Q: What is the target, and where is the site?

A: It is a DksA/TraR C4-type zinc finger domain-containing protein from Chloroflexota. The mostly helical site mixes arginines and lysines with hydrophobic patches.

Q: Here are the sequences.

Target: MCDPVKKKLQDELQSALKELEQLDSRLQQKADYGPGKGDPAIYEWELTLALRQQAQAKVETTRQALQRLEEGRYGICERCSEAINPERLEALPLTTLCIKCARSQRR

Starting minibinder: NKERRMRRKIRIIFELKKELENLPLNSDAKDQIVEFMMLVAYDDEEIDEEEINRFIEREAERLVSSNAKLHPEMLESLISLRKRIVHKLRQ

How are mutations judged?

A: Structures and outcomes alike come from computer prediction, with nothing measured in an assay. Each step mutates the binder and is compared with the best design so far, the reference.

Q: What does I52E, in helix 3, do?

A: The modelled interaction gets much stronger, and this becomes the reference. Ile52 has no steady contact, whereas Glu52 forms a salt bridge with target Arg103. Complementary charge probably helps, though the pose also shifts: binder Asp44 reaches Arg103 too, and helix 1 loses contacts.

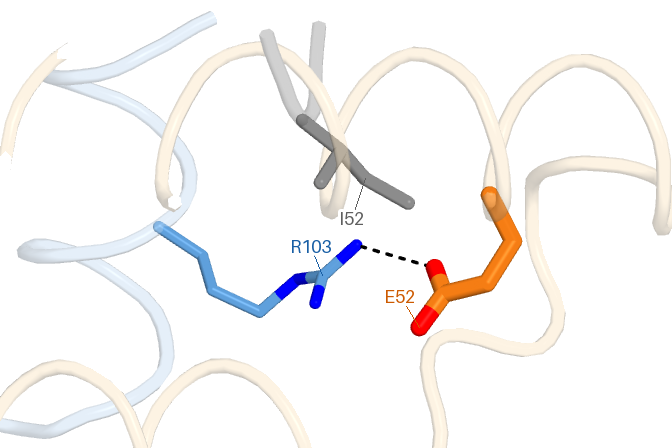
I52E by target Arg103, with the old binder laid onto the new pose, the old side chain gray, the new orange and target residues blue. Each close-up shows one of several predicted models, with close polar atoms joined by dashes; some don't hold up in repeat predictions, and the text doesn't count them.

Q: And Y42D, in the loop after helix 2?

A: It ranks lower. Tyr42 lies against target Ile99, Lys100 and Arg103, while aspartate holds no steady contact and the pose moves. Even beside positive residues, a short acid seems a poor substitute for a broad ring.

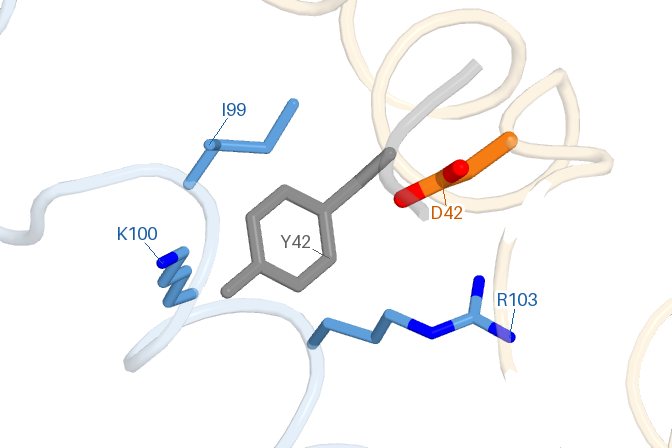
Y42D with target Ile99, Lys100 and Arg103.

Q: What about D31R, E35Q and E51Q together?

A: They rank far lower. In the reference's helix 2, Asp31 and Glu35 touch target Leu92, and Glu35 pairs with target Arg88 and Arg106. Glu51, in helix 3, has no steady partner. The variant cannot be placed reliably. Losing acids opposite a positive surface may explain this, but no mutation is isolated.

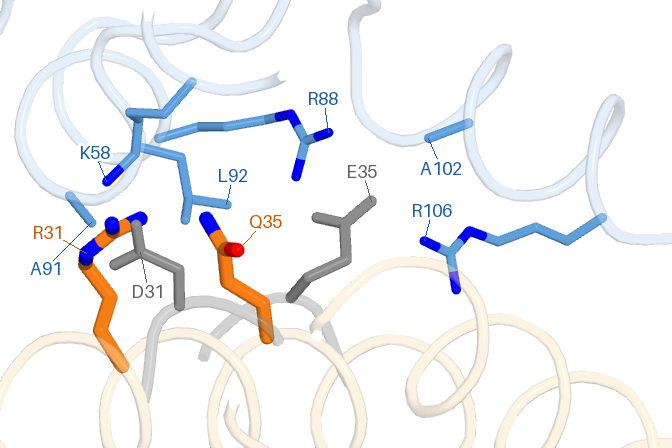
E35Q and D31R laid onto the earlier pose, near target Lys58, Arg88, Leu92 and Arg106.

Q: How does the loop mutation I47E fare?

A: The modelled interaction weakens. Ile47 grazes target Arg103 and Arg107, and glutamate only brushes Arg107. Binder Asp44 loses its salt bridges to those arginines, perhaps contributing, although Glu52 gains one to Arg107.

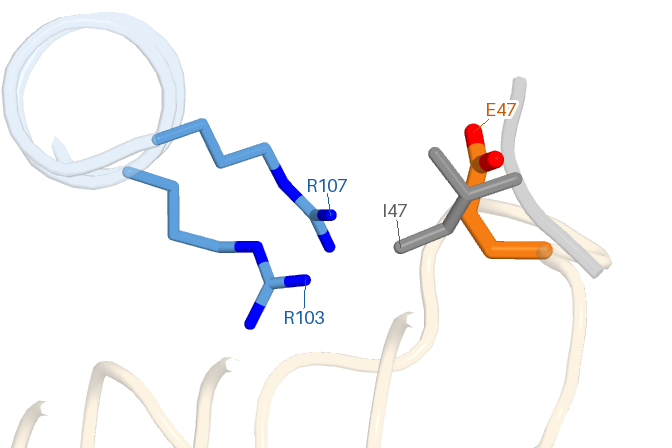
I47E with target Arg103 and Arg107.

Q: What happens with E35V?

A: The design ranks far lower. Valine cannot reproduce glutamate's salt bridges to target Arg88 and Arg106, and the predicted placement becomes uncertain.

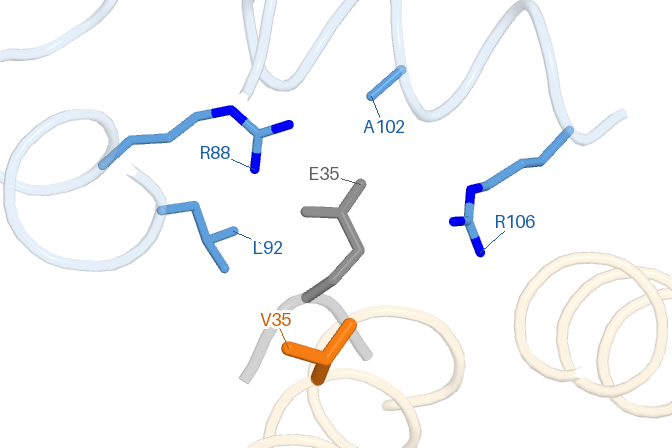
E35V laid onto the earlier pose, near target Arg88, Leu92 and Arg106.

Q: And E35F?

A: The modelled interaction is much weaker, again without a dependable pose. A ring could in principle cover target Leu92 or stack against arginine, but apparently cannot replace the acid.

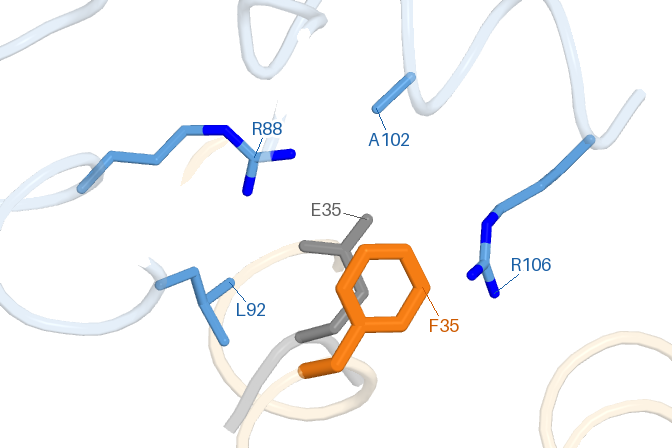
E35F laid onto the earlier pose, beside target Arg88, Leu92 and Arg106.

Q: What of E35P with E59K and L70G, both in helix 3?

A: This ranks far lower. Besides Glu35's pairings, it removes Glu59's salt bridge to target Arg106 and Leu70's packing against target Ala50 and Leu51. No trustworthy arrangement emerges. Proline and glycine can also destabilize helices, so there are several possible causes.

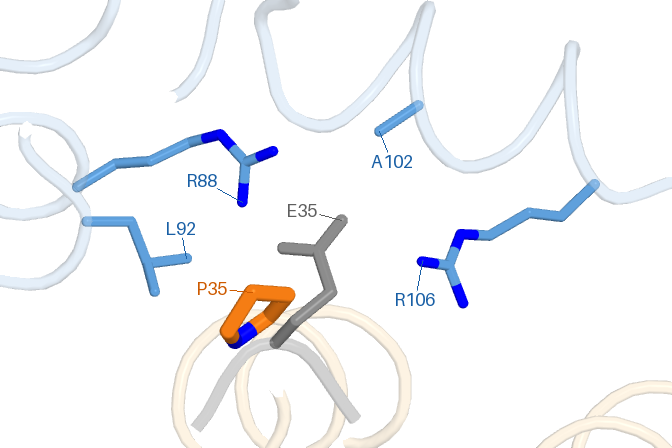
E35P laid onto the earlier pose, facing target Arg88, Leu92 and Arg106.

Q: How about E35L?

A: A much weaker modelled interaction results, with the binder's position unresolved. Leucine suits helices and might pack against target Leu92, so its showing suggests that glutamate's charge is what is missed.

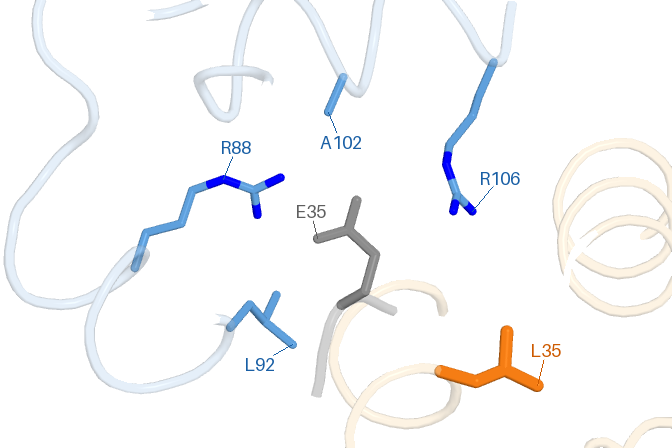
E35L laid onto the earlier pose, among target Arg88, Leu92 and Arg106.

Q: What do D31L, E35I and the loop mutation D44T give?

A: A far lower rank. Leucine and isoleucine could suit target Leu92, but the charges that paired Glu35 with target Arg88 and Arg106, and Asp44 with target Arg103 and Arg107, are gone. The docking is uncertain, as with every Glu35 replacement so far.

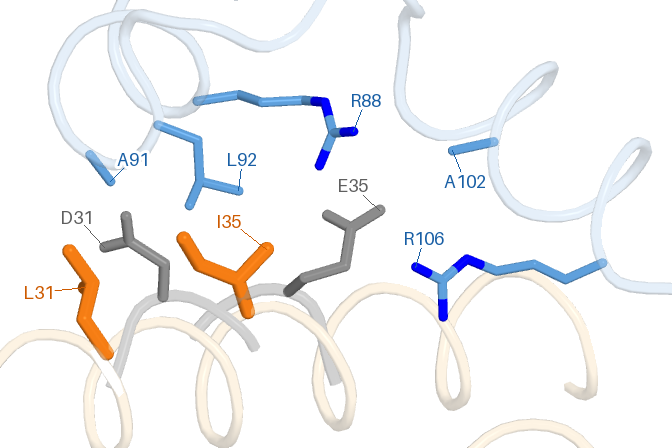
E35I and D31L laid onto the earlier pose, near target Arg88, Ala91, Leu92 and Arg106.

Q: And L39Q, F55Q and P72W, in helices 2, 3 and 4?

A: The modelled interaction gets weaker. Gln39 keeps much of leucine's packing but loses target Ala102 and a backbone hydrogen bond to target Arg103. Phe55 rests on Arg103 and Arg106, whereas Gln55 finds no steady partner. Nor does Trp72, where proline skims target Tyr43. Lost nonpolar packing is a plausible cause, though the pose shifts and the effects cannot be separated.

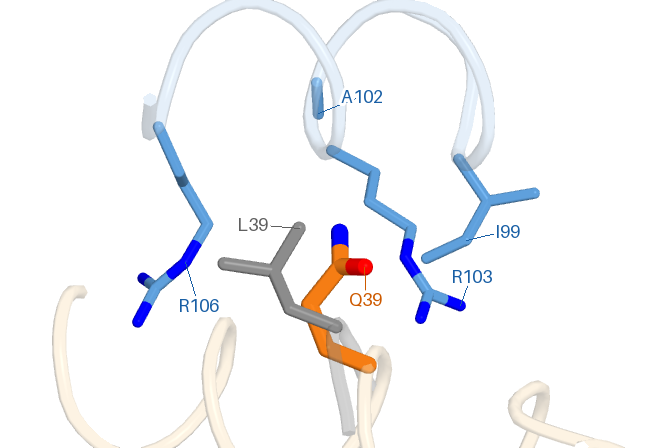
L39Q with target Ile99, Ala102, Arg103 and Arg106.

Q: What about M38W in helix 2 with K69S in helix 3?

A: The pair ranks higher and becomes the reference. Met38 meets target Arg88, while the larger tryptophan also covers target Glu87 and Ile99. Position 69 trades faint contacts with target Tyr43 and Leu47 for faint ones with Leu51 and Gln54. Helix 1 regains packing as binder Asp28 loses its contacts. Tryptophan's wider reach may help, but neither mutation is tested alone.

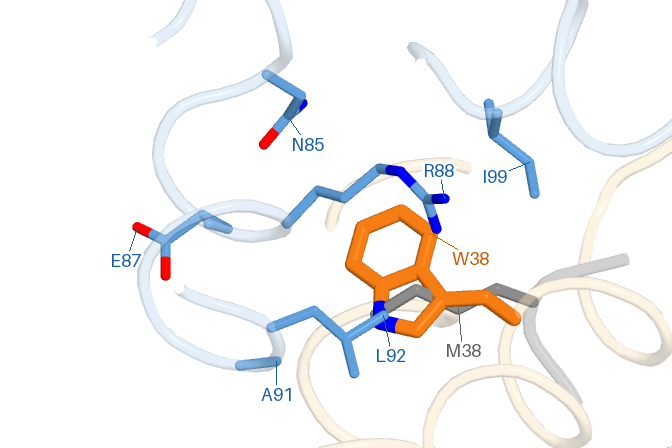
M38W with target Glu87, Arg88, Leu92 and Ile99.

Q: How do D31I, Y42Q and E51D compare?

A: They rank far lower. Ile31 gives up aspartate's salt bridge to target Lys58 and hardly reaches target Leu92. Gln42 keeps target Arg103 but loses Ile99 and Lys100. The shorter Asp51 drops the salt bridge Glu51 makes to target Arg107 in this reference. Any of these losses could contribute.

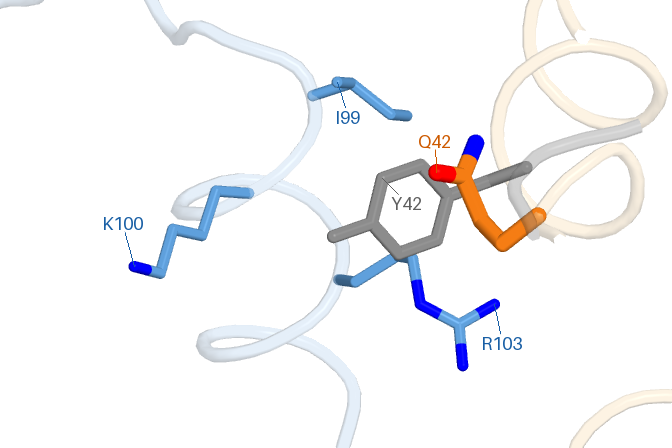
Y42Q with target Ile99, Lys100 and Arg103.

Q: What does Y42D do on this reference?

A: The modelled interaction is weaker here too. Aspartate again gives up tyrosine's packing against target Ile99, Lys100 and Arg103, supporting a role for the ring.

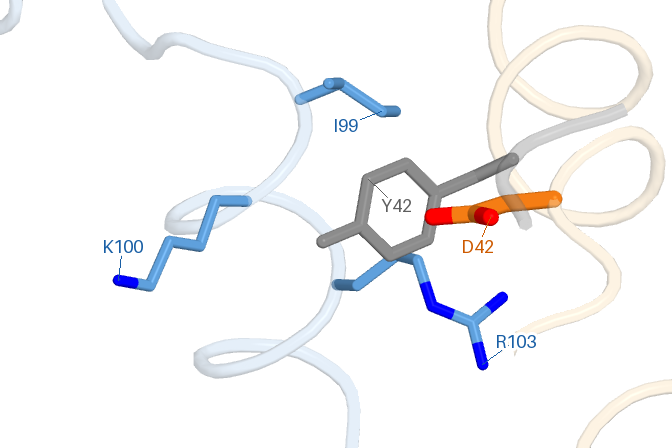
Y42D beside target Ile99, Lys100 and Arg103.

Q: And W38E, Y42W and, in helix 3, R58Y?

A: The rank falls sharply. These replace the rings spanning target Glu87, Arg88, Ile99, Lys100 and Arg103, along with binder Arg58, which hydrogen-bonds to target Arg106's backbone. Glu38 might be repelled by Glu87, but with no reliable structure, the cause stays open.

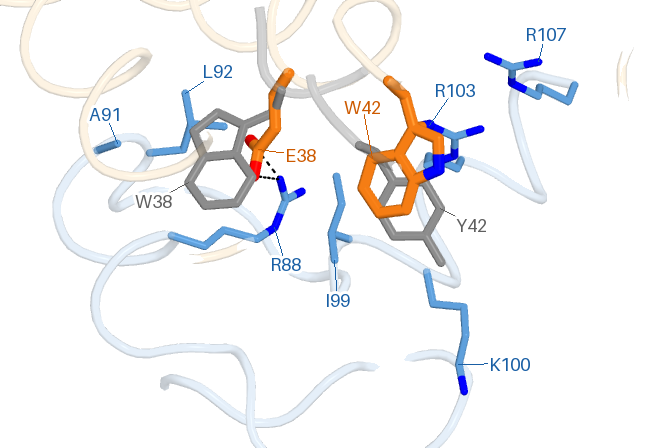
W38E and Y42W near target Arg88, Ile99, Lys100 and Arg103.

Q: What about I47E on this reference?

A: The modelled interaction is about unchanged, so the reference stays. Glutamate leans on target Arg107, which isoleucine only grazes, and binder Glu52 gains a salt bridge there. This time Asp44 loses nothing, suggesting that the mutation's effect depends on its surroundings.

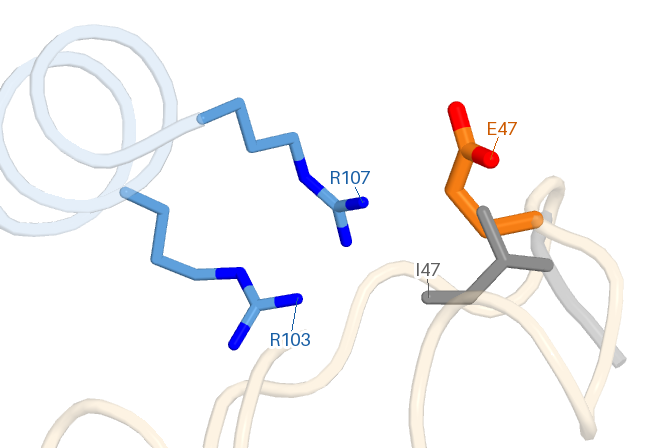
I47E beside target Arg103 and Arg107.

Q: How do S27D in helix 2, F55Y and S69W fare?

A: They rank level with the reference, which is kept. Asp27 turns serine's faint contacts into a salt bridge with target Lys58, but sits near the like-charged target Glu19. Tyr55 keeps target Arg103 and swaps Arg106 for Arg107. Trp69 packs against target Leu47 and Leu51, where serine has only glancing contacts. Binder Asp31 and Glu35 lose salt bridges to Lys58 and Arg106 respectively, so gains and losses may cancel.

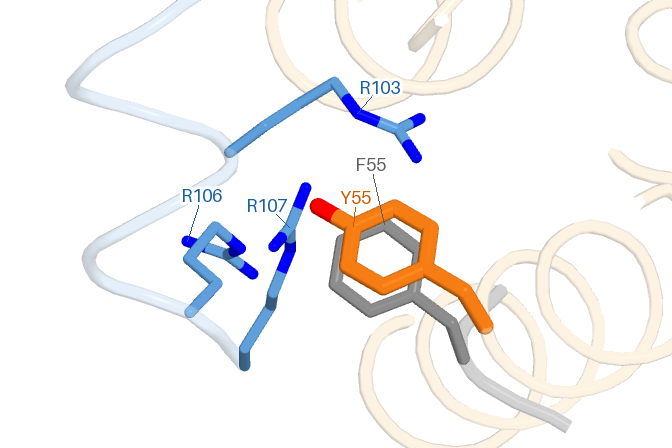
F55Y with target Arg103, Arg106 and Arg107.

Q: What about D28Y in helix 2, I47E and N67I in helix 3?

A: The modelled interaction strengthens, making this the reference. Tyr28 packs against target Gln54, which aspartate only brushes. Glu47 again rests on target Arg107, and Ile67 loses asparagine's slight touch on Gln54. Binder Asn26 gains a hydrogen bond to Gln54, while Glu35 lets go of target Arg106 and Trp38 of target Ile99. Since I47E alone is neutral on the same reference, the other mutations probably matter, but their shares are unknown.

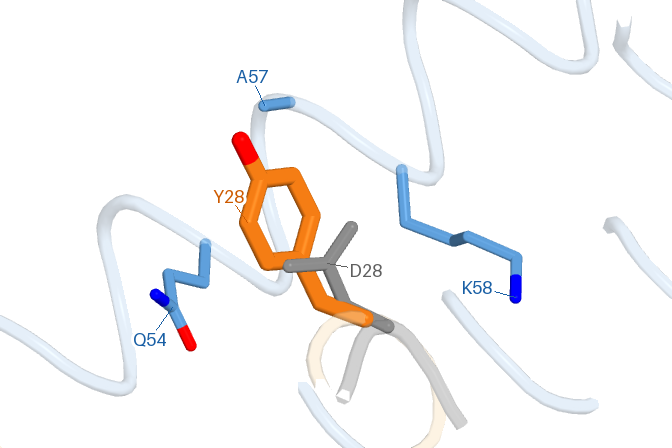
D28Y with target Gln54, Ala57 and Lys58.

Q: And E59Q?

A: The rank is essentially unchanged, and the mutation is not kept. Glutamine still packs against target Arg106, with a hydrogen bond replacing the salt bridge. Charge seems dispensable here.

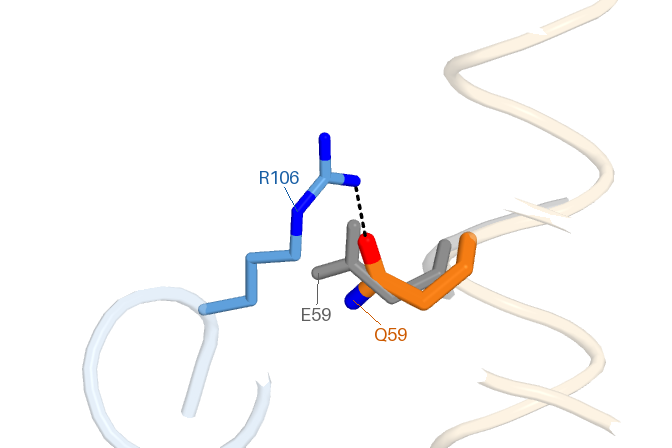
E59Q with target Arg106.

Q: Which design is best overall?

A: The one carrying D28Y, M38W, I47E, I52E, N67I and K69S. It ranks far above the start, with a confidently predicted interface.

Final design: NKERRMRRKIRIIFELKKELENLPLNSYAKDQIVEFMWLVAYDDEEEDEEEENRFIEREAERLVSSIASLHPEMLESLISLRKRIVHKLRQ

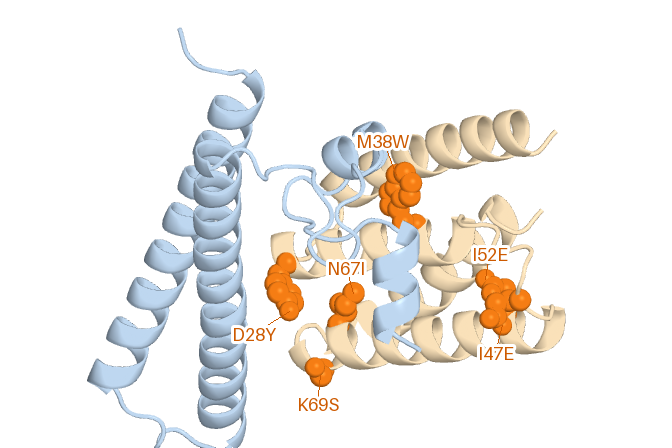
The final complex, with the target pale blue, the binder pale orange and side chains that differ from the start as orange spheres.

Q: What does this target want from a binder?

A: The predictions favor well-placed acids alongside broad packing residues. Binder Glu35 should face target Arg88 and Leu92, and binder Glu52 should reach target Arg103 and Arg107. Tyrosine at 42 suits the target's Ile99 and Arg103.

With support only from combined mutations, they also favor binder Trp38 over target Glu87 and Arg88, Tyr28 against Gln54, Asp31 beside Lys58, Leu39 and an aromatic at 55 along Arg103, and Leu70 on the patch around Ala50 and Leu51.

They disfavor replacing Glu35, trading Tyr42 for aspartate, and removing several acids at once. Negative charge is not favored everywhere, though: an acid alone at 47 brings no predicted gain, and neutral glutamine serves about as well at 59.